The target is the bacterial protein FlgN: MLSYHLQSALSDLRDLIKITESDVEDIKIANHNPQFDRLKLKEEKLKSFESKKAMIDHEIASLISINPSTELTQLLNEEQHEYLAELKVELQNLRDANKRYAKLVLAVSNLYNTFLERLVPTEMQGYNRVASKDSTILKVRV

The starting antibody Fv, with heavy (H:) and light (L:) chains each numbered sequentially: VH: EVKLEESGGGLVQPGGSMKLSCAASGFPVSFFYIDWVRQSPEKGLEWVAEISPYYFDSATNYAESVKGRFTISRDDSRSVVYLQMNNLKPEDTGIYYCTGLQGHYWGQGTTLTVSS VL: DIVLTQSPASLAVSLGQRATISCRASESLDNPEFSFLNWFQQKAGQPPKFLIYAASKLHSGVPARFSGSGSGTDFSLIIHPVEEDDTAVYFCQQDLERPYTFGGGTKLEIK

Every structure and binding effect here is predicted by computer, and none has been measured at the bench.

## Candidate 1: H:101 and H:102

The first swaps are L to Y at position H:101 and Q to H at position H:102. The leucine rests on the target's A61, the glutamine on its D57 and H58 (target residues carry no prefix). The pair is predicted to be damaging, so the starting design remains the reference, the best so far. No reliable bound structure emerges to explain why.

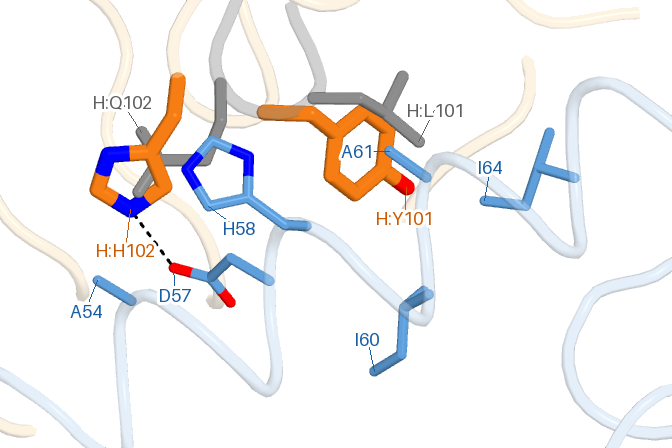
L to Y at H:101 and Q to H at H:102 near target D57, H58 and A61, with old side chains gray, new ones orange and target residues blue. In every panel, a dashed line is a polar contact in that particular model; the text follows the consensus of the predictions, so the two can differ.

## Candidate 2: H:54 and L:96

Y to E at position H:54 replaces a tyrosine that grazes K88, while L to K at position L:96 replaces a leucine with no stable target contact. The result is a predicted gain, and this becomes the reference. Neither new side chain holds a steady contact, though H:D57 now lies against R95. Glutamate may suit the positive charge of K88, but neither swap is tested alone.

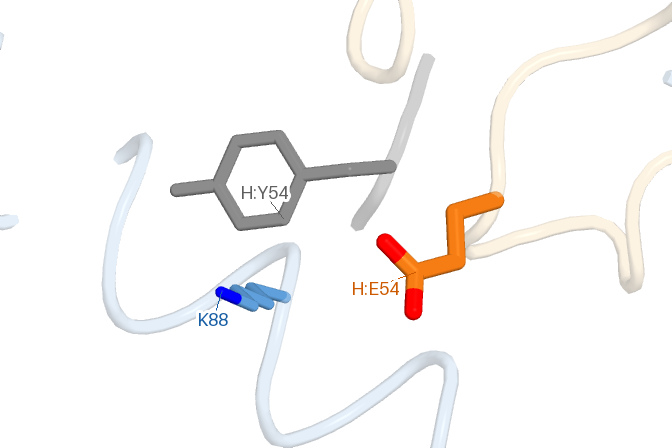
Y to E at H:54, beside target K88.

## Candidate 3: H:31

F to Y at position H:31 adds a hydroxyl to a ring resting on L84. A predicted loss follows. The tyrosine finds no lasting partner, and hydrogen bonds from H:Y105 and L:S60 to the target disappear. A polar tip probably fits this greasy surface poorly.

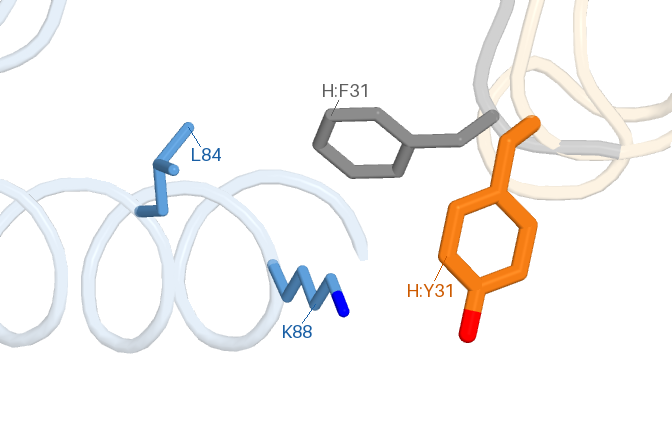
F to Y at H:31, with target L84 and K88.

## Candidate 4: H:56 and H:102

Here F to Y at position H:56 joins Q to K at position H:102. The phenylalanine touches F49 and L91, the glutamine D57 and H58. The combination is predicted to be strongly advantageous and becomes the reference.

The antibody shifts on the target. H:Y56 sits against K53, L91 and V142 and hydrogen-bonds to D57, while H:F27 gains I64, L72 and L75. These contacts plausibly outweigh two apparent costs: H:Y55 loses K53 and L91, and H:K102 lies near the similarly positive K53. The credit belongs to the pair.

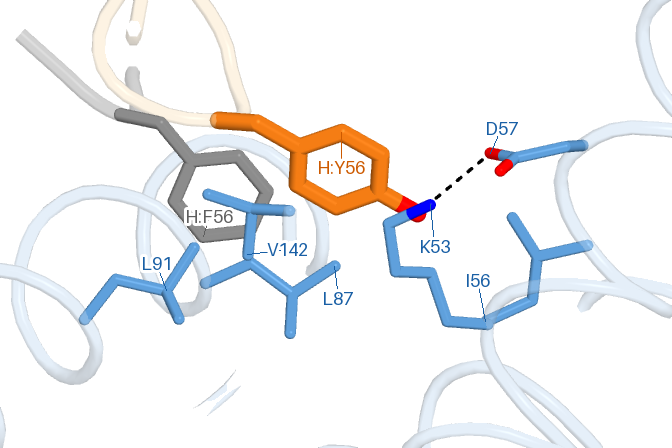
F to Y at H:56 near target K53, D57 and L91, with the old binder overlaid on the new pose.

## Candidate 5: L:97

E to W at position L:97 replaces a glutamate that only brushes R141. The swap is predicted to be tolerated, leaving the reference unchanged. Tryptophan leans on R141, but L:F50 loses H58, perhaps an even trade.

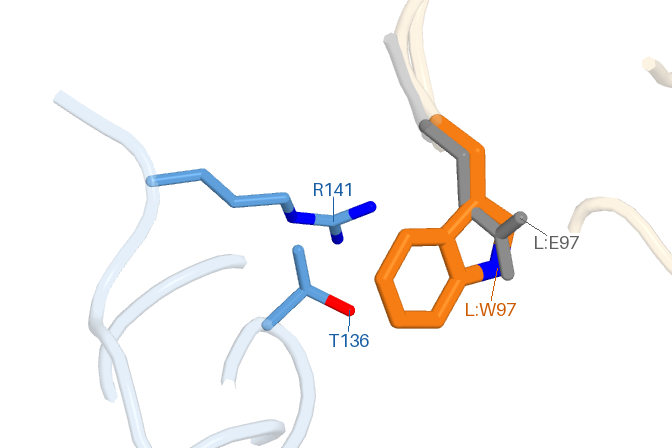
E to W at L:97, with target T136 and R141.

## Candidate 6: L:34

F to Q at position L:34 replaces a ring lying across S51, A54 and M55. This is predicted to be damaging. Glutamine only skims those residues, and a new hydrogen bond from L:N31 to S51 apparently cannot compensate. This stretch of helix seems to prefer a broad nonpolar face.

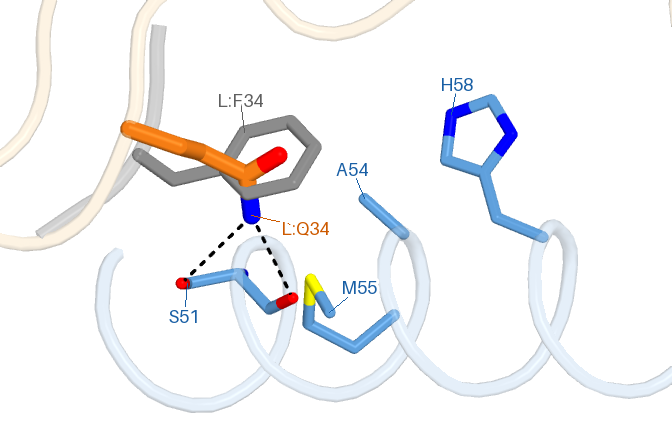
F to Q at L:34, with target S51, A54 and M55.

## Candidate 7: H:56 and H:104

Y to R at position H:56 comes with H to F at position H:104. The tyrosine contacts K53, D57, L91 and V142, and the histidine sits on H58 and A61. The predicted loss is large. Arginine might be repelled by K53, but without a dependable model of the complex, the cause stays open.

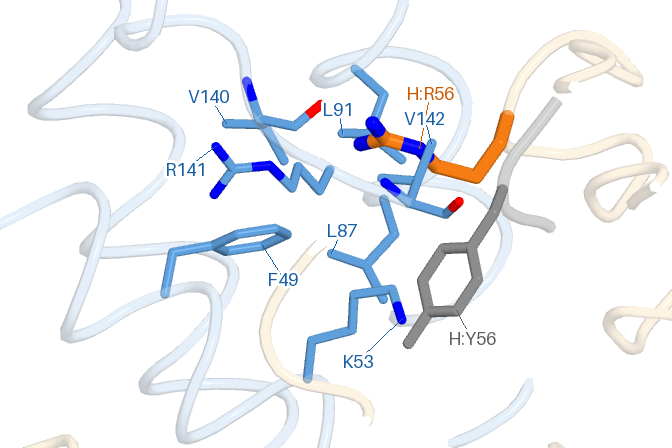
Y to R at H:56 near target K53, L91 and R141, with the variant overlaid on the earlier pose.

## Candidate 8: L:53 and L:95

The swaps are Y to H at position L:53 and D to N at position L:95. The tyrosine rests on target H58, which the aspartate only just reaches. Predicted binding is about the same, and the reference stays. The new histidine keeps the H58 contact and the asparagine has no steady partner, suggesting that neither original side chain is essential.

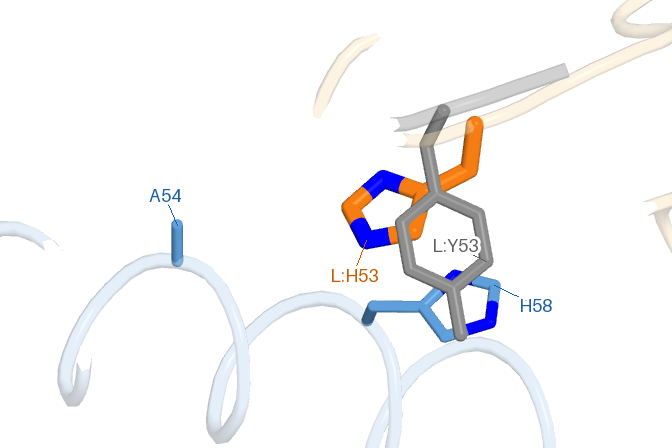
Y to H at L:53, with target A54 and H58.

## Candidate 9: H:105 and L:53

Y to R at position H:105 and Y to P at position L:53 replace rings touching I64 and H58, respectively. Together they are predicted to be tolerated, and neither is kept. Arginine hydrogen-bonds to the backbone of S65, and proline still reaches H58. Changes elsewhere may cancel out: H:Y55 gains I60, for example, while H:H104 loses A61.

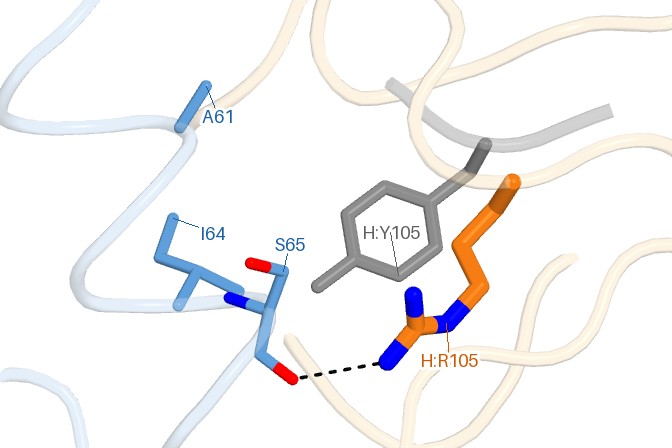
Y to R at H:105, with target I64 and S65.

## Candidate 10: H:31 and H:55

This candidate combines F to I at position H:31 with Y to T at position H:55. In the reference, H:F31 nestles among I60, I64, L72, L76 and L84, while H:Y55 touches L84 and shares a backbone hydrogen bond with K88. The pair is predicted to be severely damaging.

Isoleucine retains only L72, threonine rests on K88, and H:Y56 loses its hydrogen bond to D57. The smaller side chains likely leave the hydrophobic patch underfilled.

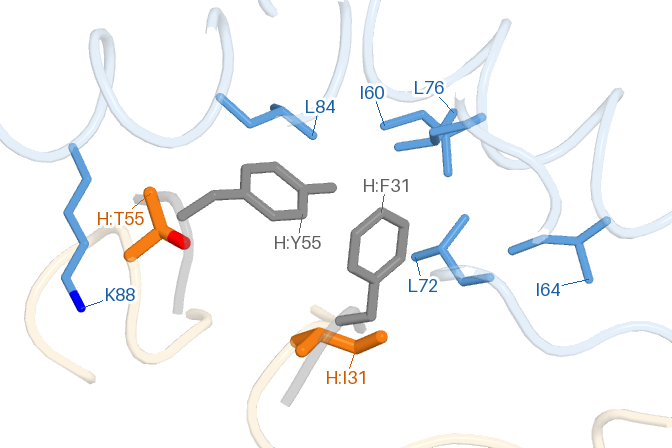
F to I at H:31 and Y to T at H:55, with target I60, L72, L84 and K88.

## Candidate 11: H:55 and L:33

Y to F at position H:55 removes the hydroxyl from the ring on L84, and E to Y at position L:33 replaces a glutamate that grazes M55. The outcome is a predicted loss. H:F55 preserves the L84 contact and the backbone bond, L:Y33 meets S48 and S51, and H:D57 slips off K88. These contacts do not clearly explain the result.

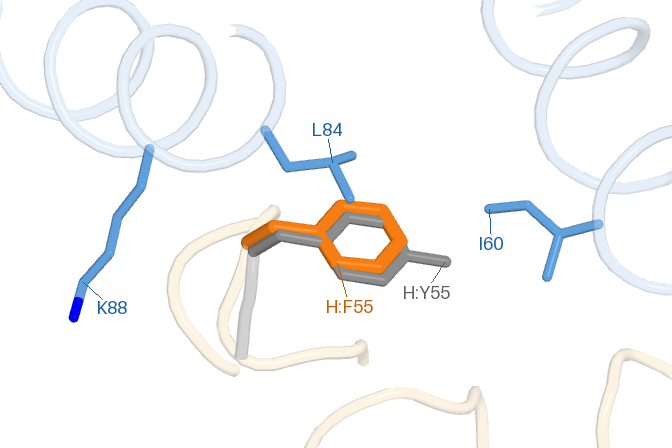
Y to F at H:55, with target I60, L84 and K88.

## Candidate 12: H:31 and H:56

F to Y at position H:31 returns, now with Y to N at position H:56. The first ring fills the patch around L72 and L84, and the second contacts K53, D57, L91 and V142. A large predicted loss results.

H:Y31 touches just L72 and T73. H:N56 keeps V142 and hydrogen-bonds to R95, while H:F27 loses I64, L72 and L75. New polar bonds seem a poor substitute for so much nonpolar packing.

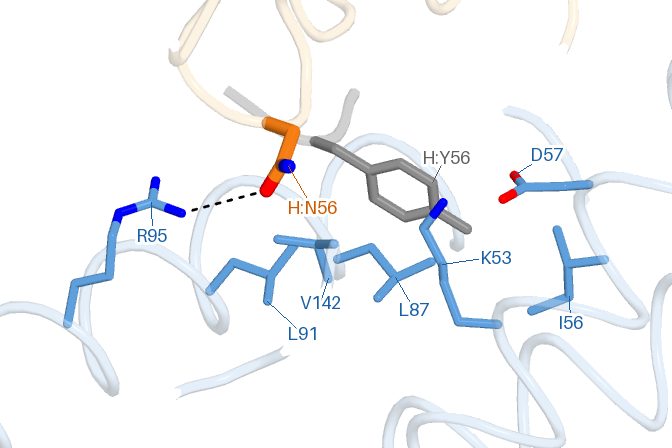
Y to N at H:56, with target D57, L91, R95 and V142.

## Candidate 13: H:33

Y to S at position H:33 replaces a tyrosine that hydrogen-bonds to K53 and D57 and lies against D57 and V142. The swap is predicted to be advantageous, giving a new reference. Serine makes no stable target contact, but H:Y56 trades its packing on V142 for packing on D57. Removing a bulky neighbor may let it settle better, although the contacts alone would not suggest a gain.

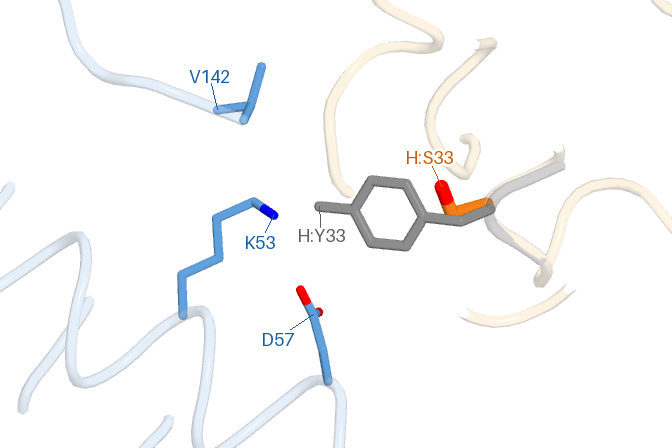
Y to S at H:33, with target K53, D57 and V142.

## Candidate 14: H:55

Y to W at position H:55 enlarges the residue that touches L84 and bonds to the backbone of K88. This is predicted to be highly damaging. Tryptophan contacts both, but the backbone bond goes, H:F31 loses L76 and L84, and H:E54 no longer rests on K88. The larger ring probably crowds its neighbors.

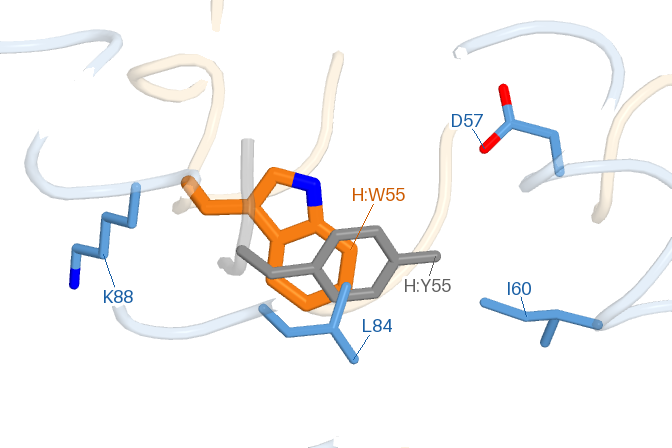
Y to W at H:55, with target I60, L84 and K88.

## Candidate 15: H:33 and H:55

S to Y at position H:33 accompanies Y to W at position H:55. The serine has no steady partner, while H:Y55 contacts L84 and K88. Again the predicted loss is large.

H:Y33 regains K53 and D57, and tryptophan reaches I60, L72 and L84 with the backbone bond intact. Yet H:F31 and H:E54 lose the same contacts as before, which supports crowding as the cause.

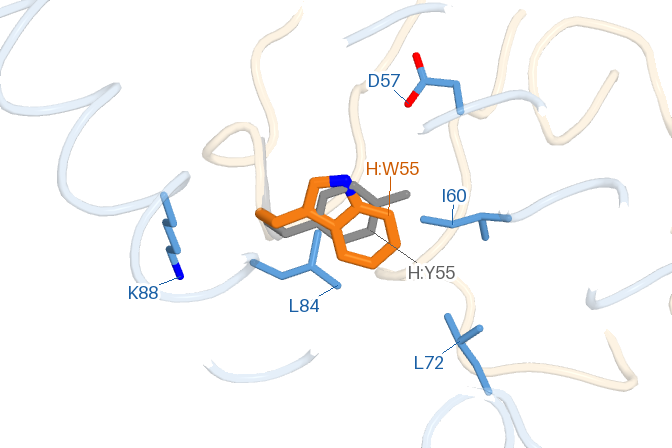
Y to W at H:55, with target I60, L72, L84 and K88.

## What FlgN wants from a binder

Candidate 13 is the best design, a large predicted gain over the start. It carries Y to S at H:33, Y to E at H:54, F to Y at H:56, Q to K at H:102 and L to K at L:96.

Its sequence: VH: EVKLEESGGGLVQPGGSMKLSCAASGFPVSFFSIDWVRQSPEKGLEWVAEISPEYYDSATNYAESVKGRFTISRDDSRSVVYLQMNNLKPEDTGIYYCTGLKGHYWGQGTTLTVSS VL: DIVLTQSPASLAVSLGQRATISCRASESLDNPEFSFLNWFQQKAGQPPKFLIYAASKLHSGVPARFSGSGSGTDFSLIIHPVEEDDTAVYFCQQDKERPYTFGGGTKLEIK

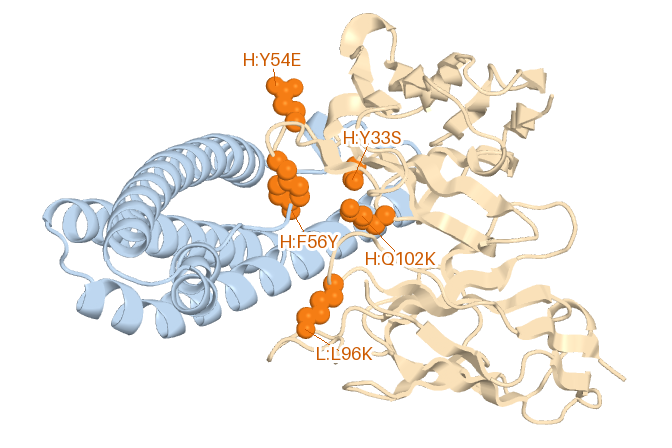
The final complex, with the target pale blue, the binder pale orange and side chains that differ from the start as orange spheres.

The predictions favor well-fitted aromatic rings on FlgN's nonpolar surfaces. H:F27 and H:F31 cover the patch around L72, H:Y55 sits on L84, and L:F34 spans S51, A54 and M55. Tyrosine at H:56 combines packing on L91 with a hydrogen bond to D57. Nearby, acidic side chains match the target's positive charges, with H:E54 forming a salt bridge to K88 and H:D57 to R95 in the final model. At H:33, small serine is preferred to tyrosine, while L:53, L:95, L:97 and H:105 appear permissive.

The predictions argue against tyrosine at H:31, tryptophan at H:55 and glutamine at L:34. Paired swaps also caution against removing the rings at H:31, H:55 and H:56. Extra contacts from one side chain seem worth little when they cost its neighbors theirs.